Nanobody variants against a DUF971 domain-containing protein

The target was a DUF971 domain-containing protein from Colwelliaceae.

Target sequence: MKITRFTLAADTATLTLDFIEQKDQEQQYQLSFEYLRVFSPVKSAPAKGKQAQGANPSQVSGWEIPLIAHKKQVLLKKIEAAGKHGYRFIFDDQHQAIYSEAYLLGLCRQQQVLWPEYLNAMKNNKLTREANISITQL

Starting nanobody, numbered sequentially along the chain: EVQLVESGGGLVQPGGSLTLSCAASGSLFDAYAMAWYRQAPGKKRELVAGIVLVINAPYMDSVKGRFTISRDNAKNSVYLQMNSLRAEDTAVYYCAAKKYFSKDKIYWGQGTLVTVSS

Backbone model:
Amino acid sequence: MKITRFTLAADTATLTLDFIEQKDQEQQYQLSFEYLRVFSPVKSAPAKGKQAQGANPSQVSGWEIPLIAHKKQVLLKKIEAAGKHGYRFIFDDQHQAIYSEAYLLGLCRQQQVLWPEYLNAMKNNKLTREANISITQL
Amino acid sequence: EVQLVESGGGLVQPGGSLTLSCAASGSLFDAYAMAWYRQAPGKKRELVAGIVLVINAPYMDSVKGRFTISRDNAKNSVYLQMNSLRAEDTAVYYCAAKKYFSKDKIYWGQGTLVTVSS
């Protein structure tokens, strides 16, 4: 499976990805810039146990996706090839990360599960997706 | 809800290799981030490797380059390929599953013992 095209639509804040599967079958997915931003690849890190309160005290958590707020209005500015390892995505909040082809496919295939889980986590933690506009907006 | 069963542990010589398997039962396996932990006698349980999406695999530094985590959603399974094993890798290895952002529950397997000894 191989990505053949990226189409950025700033007016809808979406990225359209075209894939060619085996036997020349085309697949197309649409991802929001916010989804791409809040599910940006995480860097490997040593395990830390601070997030495992109430469980085994030696528990460490280094494999959870950070819960990132205030990204509803984020724009994906640029996609650059990063050699054979994937693509560098550059967002207007100055965040950058390398998304491999397999990682992008994973995001496309899992968005129907991951996006609702993100929304539930935002609600449960009383966080907002809106950009920091004003404290009086609350 | 998910139930996890590990297999593949055993006795191996230093420098050897093992593949651990974790079979998950339950619907919606795709909704869980997966990880391997290990616990040596008298030590705290520590994260060895995690897999949040197909290729997003944080590793502890001491195993990076030697261990590889992978998952097969069609078989509801996660694997840990362990190469170049050392005595300090001796531990009970646990499979773990968690919803991606949830703090409420980590599902644990029963563990599989890996012993690295001459």

All structures and binding changes were predicted by computer, not measured in the lab.

The first variant was Ala35His + Gly50Asp. Binder Ala35, in CDR1, rested against target Trp63, and binder Gly50, in CDR2, grazed the same residue. Modelled in complex with the target, the variant appeared to be a far weaker binder than the starting design, which remained the running best. It yielded no reliable pose. Added bulk or charge beside the tryptophan may have been responsible, but the two edits could not be separated.

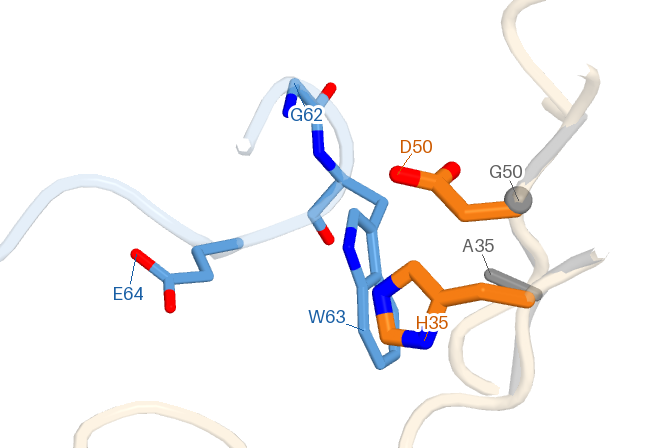
Ala35His + Gly50Asp laid onto the earlier design's pose, with old side chains in gray, new ones in orange and target Gly62, Trp63 and Glu64 in blue. The close-ups each come from a single predicted structure, whose polar contacts are dashed; the discussion ignores those that don't recur across predictions.

Pro58Gln changed a CDR2 proline that lay against target Gly62 and Trp63. The computed verdict was essentially unchanged binding, and the edit was not kept. The glutamine touched target Ser44 and hydrogen-bonded to the backbone of Gly62 but left Trp63, so gain and loss may have cancelled.

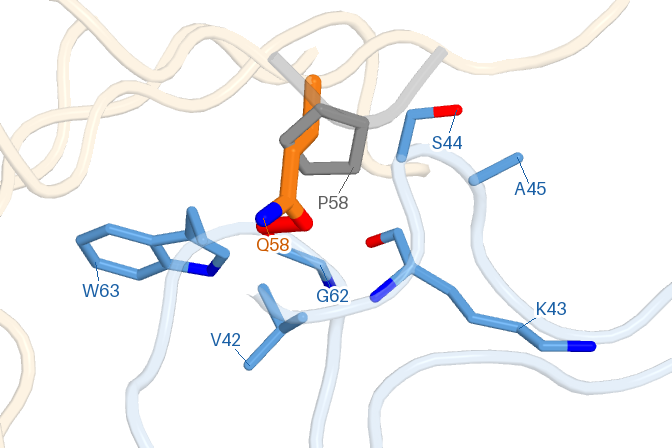
Pro58Gln near target Ser44, Gly62 and Trp63.

Ala35Val + Ala57Leu enlarged the CDR1 alanine on target Trp63 and a CDR2 alanine with no consistent target contact. One would expect this variant to bind more weakly than the running best, and it was dropped. Its placement on the target was too uncertain to explain the loss, and neither edit could be blamed individually.

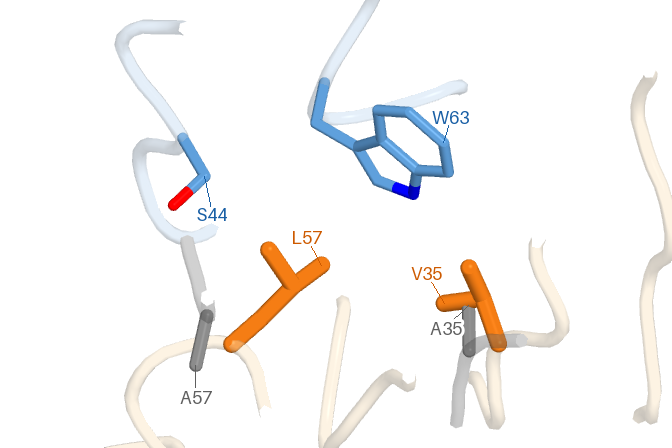
Ala35Val + Ala57Leu with target Ser44 and Trp63.

Ala35Tyr put an aromatic side chain at the same CDR1 position, where alanine touched target Trp63. With this edit, the modelled complex seemed more tightly bound, and the variant became the running best. The tyrosine lay against Trp63 and hydrogen-bonded to its backbone, probably benefiting from having both a broad ring and a polar tip. The pose also shifted: binder Phe101 reached target Pro66, while Trp63 lost its contacts with binder Ala33 and Lys98 and its hydrogen bond to binder Tyr37.

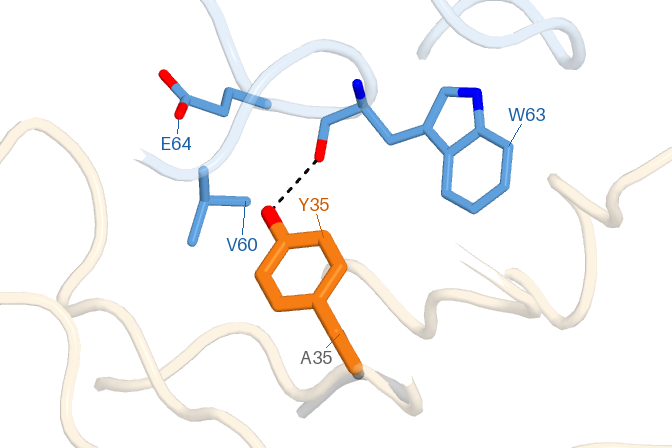
Ala35Tyr with target Val60, Trp63 and Glu64.

Lys99Arg replaced a CDR3 lysine that lay along target Glu117 and formed a salt bridge with it. In our computational screen, the edit was predicted to leave binding about the same, so lysine stayed. Arginine preserved the salt bridge, suggesting that either positive side chain could serve.

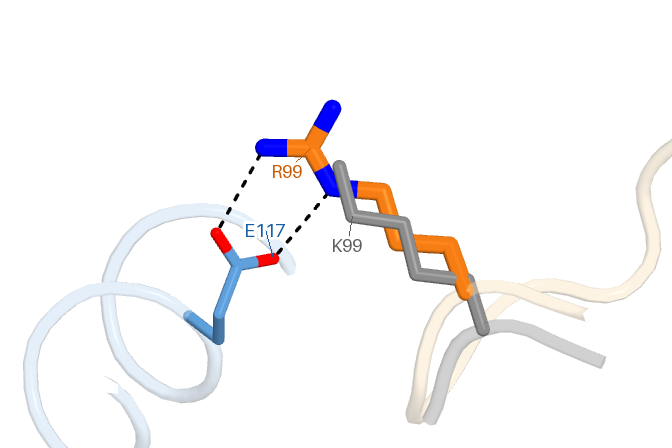
Lys99Arg beside target Glu117.

Ile55Asp introduced a negative charge in CDR2, where isoleucine touched target Tyr103. The modelled variant was seemingly a stronger binder and was carried forward. The aspartate hydrogen-bonded to target Ser100 and contacted Ala102 and Tyr103. Its neighbor, binder Asn56, gained contacts with target Pro41 and Tyr103 and a hydrogen bond to the Val42 backbone, although binder Lys98 lost its packing against target Glu64. A short hydrogen-bond acceptor probably suited the serine and helped the loop settle.

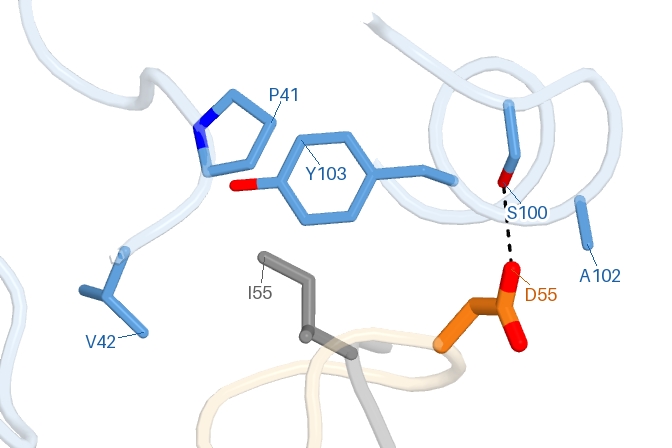
Ile55Asp among target Pro41, Val42, Ser100, Ala102 and Tyr103.

Tyr35Arg + Phe101Gln exchanged two aromatic residues for polar ones. Binder Tyr35 touched target Val60 and Trp63 and hydrogen-bonded to the latter's backbone. Binder Phe101, in CDR3, sat among target Phe39, Ile65, Pro66, Leu67, Glu117, Tyr118 and Ala121. The predicted verdict was greatly reduced binding, and both rings were retained. No dependable pose emerged. Glutamine would plausibly fit that largely hydrophobic pocket poorly, but its effect could not be told apart from the arginine's.

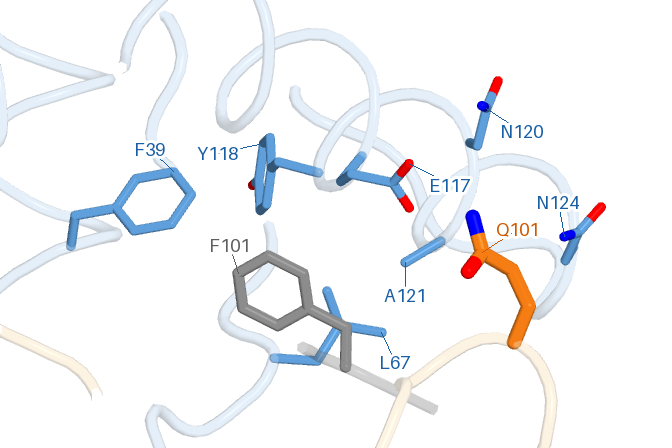
Phe101Gln laid onto the earlier design's pose, near target Phe39, Leu67, Glu117, Tyr118 and Ala121.

Leu28Thr + Pro58Gln changed a CDR1 leucine that skimmed target Val113 and the CDR2 proline on target Trp63. Compared with the running best, this variant was expected to bind more tightly, and both edits were adopted. Binder Thr28 settled against Val113, while binder Gln58 touched target Ser44 and Trp63 and hydrogen-bonded to the Lys43 backbone. Pro58Gln alone had made little difference, but that was before the pose shifted, so either edit or both could have helped here.

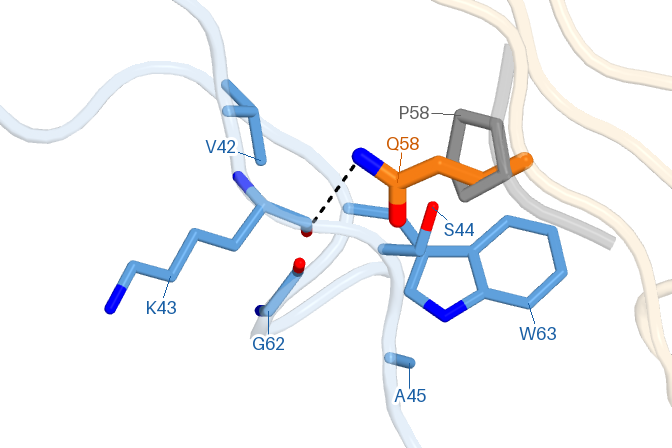
Pro58Gln near target Lys43, Ser44 and Trp63.

Asp30Glu lengthened an acidic CDR1 side chain that contacted target Val113. With this edit, the predicted complex seemed about as tightly bound, and aspartate stayed. The glutamate reached target Gln110 as well as Val113, but extra reach with the same charge apparently added little.

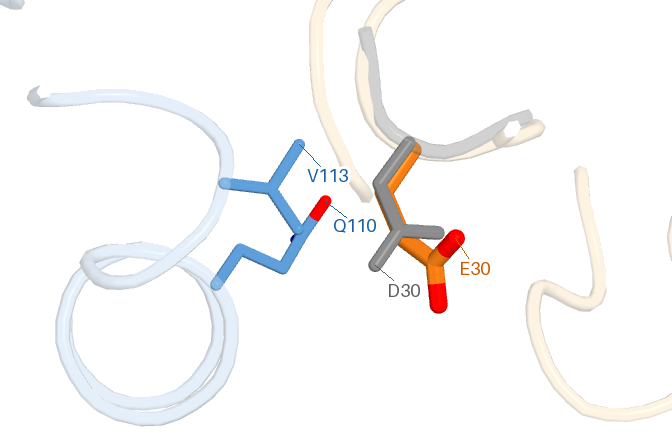
Asp30Glu with target Gln110 and Val113.

Tyr35Gln replaced the CDR1 ring that lay against target Val60 and Trp63 and hydrogen-bonded to the Trp63 backbone. In the screen, it was predicted to weaken binding greatly and was discarded. The glutamine only brushed Trp63. Binder Tyr37 also lost a hydrogen bond to the backbone of target Gln59, and binder Leu53 and Asn56 parted from target Leu114 and Pro41, respectively. This single edit suggested that hydrogen-bonding ability was not enough without tyrosine's reach and flat surface.

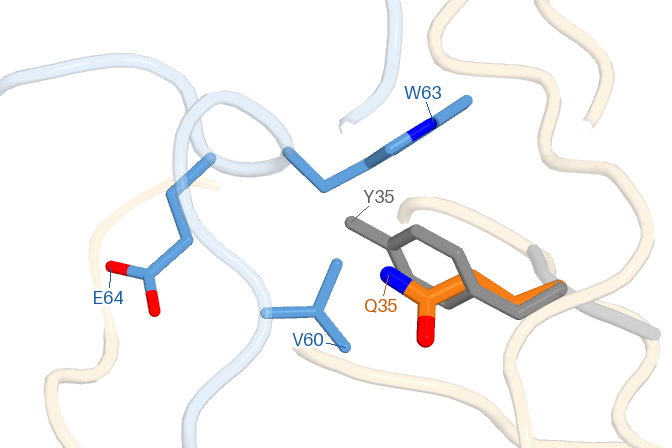
Tyr35Gln with target Val60, Trp63 and Glu64.

Val54Ile + Tyr100Val enlarged a CDR2 valine that scarcely reached target Gly106 and Gln110 and shrank a CDR3 tyrosine resting on target Ile65 and Leu114. Modelled with the target, the variant appeared to be a stronger binder and became the running best. Binder Ile54 fitted against target Tyr103, Gly106 and Leu107, whereas binder Val100 only grazed target Glu117. Binder Val52 gained target Trp63 and Glu64, while binder Asp30 and Leu53 lost target Val113 and Leu107, respectively. Fuller coverage of the helix, room freed in CDR3, or both might explain the gain.

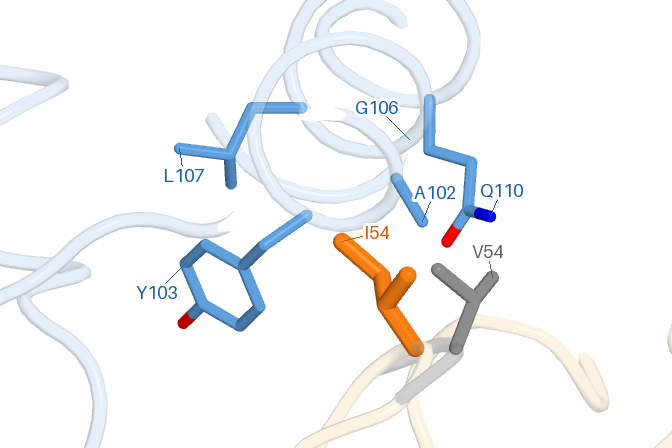
Val54Ile near target Tyr103, Gly106, Leu107 and Gln110.

Gln58Met changed the CDR2 glutamine, which by then hydrogen-bonded to the backbone of target Val42 and touched Ser44 and Trp63. The computed verdict was no real change in binding, and glutamine stayed. Methionine lacked the hydrogen bond but lay across target Val42, Ser44, Gly62 and Trp63, so broader packing may have compensated.

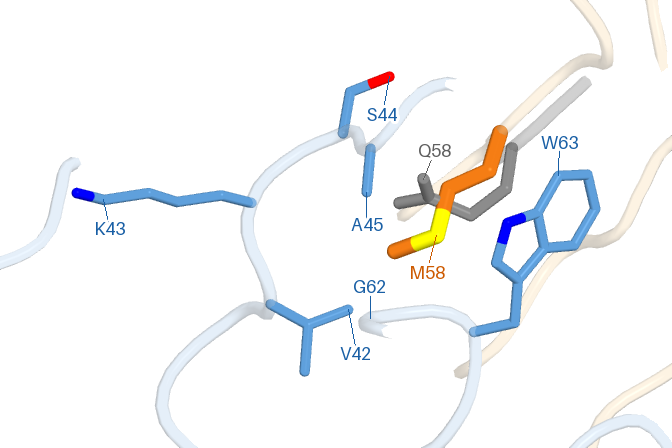
Gln58Met among target Val42, Ser44, Gly62 and Trp63.

Leu53Ile altered the branching of a CDR2 side chain nestled among target Phe39, Ile65, Tyr103 and Leu114. One would expect this variant to bind about as tightly as the running best, and it was not adopted. Isoleucine kept the same partners, suggesting that this hydrophobic patch accepted either shape. Binder Tyr37 lost target Pro57, and binder Asp55 lost its links to target Ser100 and Tyr103. The contacts did not explain why those losses cost so little.

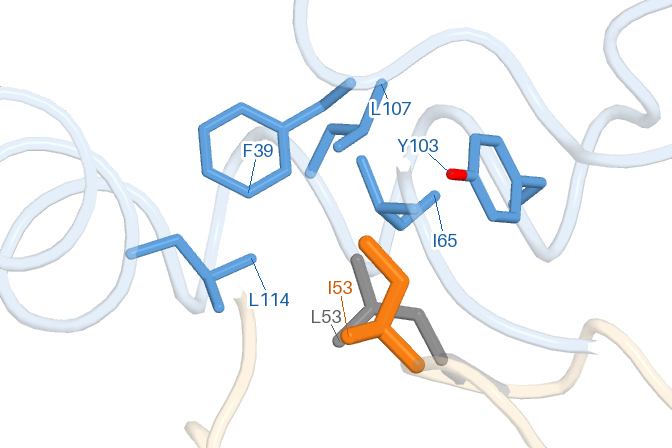
Leu53Ile among target Phe39, Ile65, Tyr103 and Leu114.

Asn56Tyr placed a ring in CDR2, where asparagine touched target Pro41, Val42 and Tyr103 and hydrogen-bonded to the Val42 backbone. With this edit, the modelled complex seemed far more loosely bound, so asparagine was retained. Tyrosine kept those interactions and added target Ile65, and binder Asp30 regained target Val113. However, binder Val52 lost target Trp63 and Glu64, and binder Ile54 lost target Tyr103. The ring may have made its own contacts by displacing the rest of the loop.

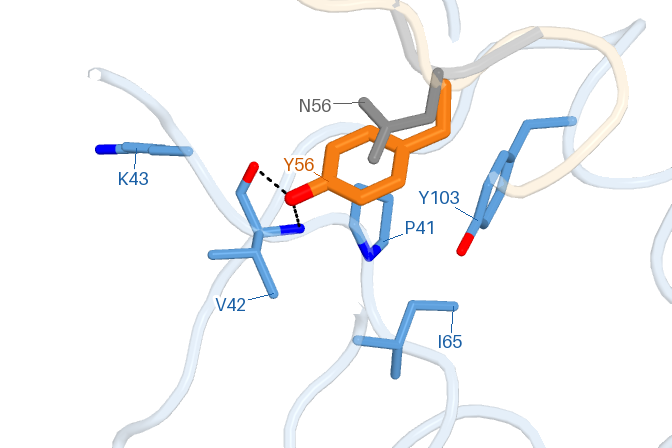
Asn56Tyr near target Pro41, Val42, Ile65 and Tyr103.

Asp55Phe + Ile106His changed the CDR2 aspartate, which hydrogen-bonded to target Ser100 and touched Tyr103, and a CDR3 isoleucine lying against target Ser58. Our screen predicted much weaker binding, and neither edit was kept. Binder Phe55 merely skimmed target Tyr103, and binder His106 hardly reached target Pro57 and Ser58. Binder Tyr35 lost target Val60 and binder Val52 lost target Trp63 and Glu64, although binder Asp30 picked up target Val113. The fit seemed disturbed well beyond the edited positions, with each edit's share unresolved.

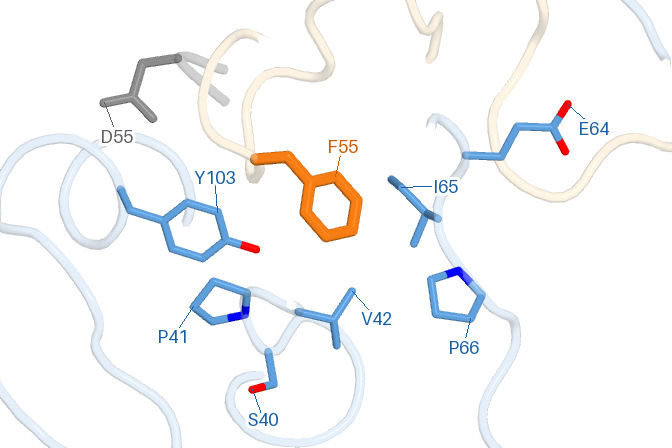
Asp55Phe, with the old binder laid onto the new pose, near target Pro41, Val42, Ile65 and Tyr103.

Thr28Val swapped a hydroxyl for a methyl group in CDR1, where threonine now made only glancing contact with target Val113. The modelled variant was seemingly no different as a binder, and threonine stayed. Valine sat more fully against Val113, but this small contact probably mattered little.

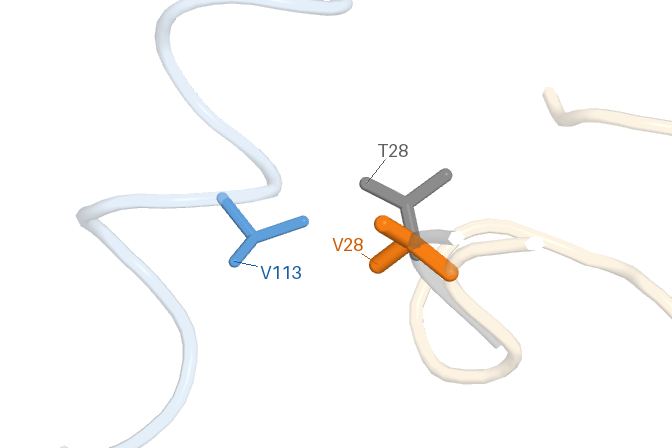
Thr28Val beside target Val113.

Asp30Ser removed the charge from a CDR1 residue touching target Gln110. The predicted verdict was about equal binding, and the running best stood. Serine kept the contact and added a hydrogen bond to Gln110, which may simply have replaced one to water.

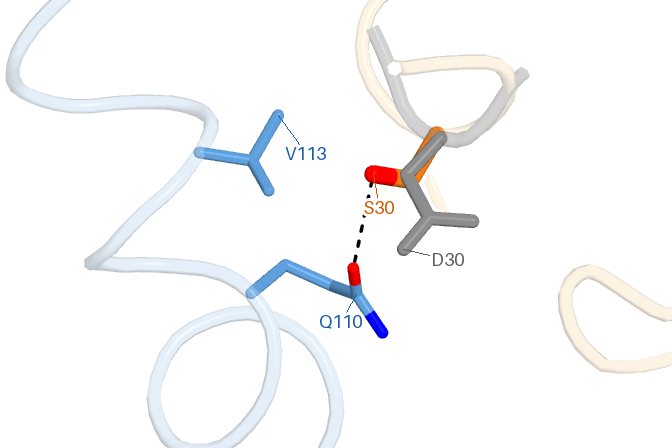
Asp30Ser with target Gln110 and Val113.

The best design overall carried Leu28Thr + Ala35Tyr + Val54Ile + Ile55Asp + Pro58Gln + Tyr100Val. It was predicted to bind far better than the starting nanobody, and its interface was modelled with confidence.

Final sequence: EVQLVESGGGLVQPGGSLTLSCAASGSTFDAYAMYWYRQAPGKKRELVAGIVLIDNAQYMDSVKGRFTISRDNAKNSVYLQMNSLRAEDTAVYYCAAKKVFSKDKIYWGQGTLVTVSS

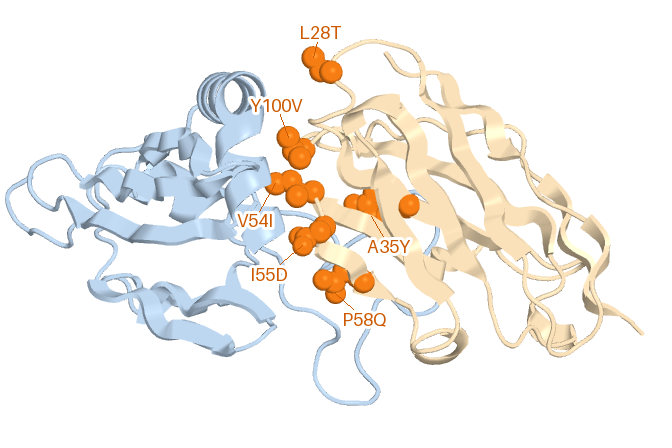
The whole final complex, with the target in pale blue, the binder in pale orange and side chains that differ from the start as orange spheres.

Taken together, the predictions favor a binder that holds both the target loop around Trp63 and the neighboring helical surface. At binder position 35 they favor tyrosine, which covers target Val60 and Trp63 and hydrogen-bonds to the backbone. Binder Phe101 fills the largely hydrophobic pocket lined by target Phe39, Ile65, Leu67 and Tyr118, although its contribution was never isolated. Binder Lys98 and Lys99 supply positive charges opposite target Glu64 and Glu117, and arginine serves about equally at 99.

In the binder's CDR2, the predictions favor an aliphatic stretch followed by compact polar residues: Val52, leucine or isoleucine at 53, and Ile54, then Asp55 facing target Ser100 and Asn56 facing the backbone of target Val42. Binder Ile54 is supported only together with the smaller Val100. Binder positions 28, 30 and 58 appear more forgiving, since an extra contact or hydrogen bond there did not reliably improve predicted binding.

The clearest things to avoid in the binder are trading Tyr35 for a flexible polar residue such as glutamine and putting a bulky ring such as tyrosine at 56. Paired edits also cast doubt, without assigning individual blame, on His35 with Asp50, Val35 with Leu57, Arg35 with Gln101, and Phe55 with His106.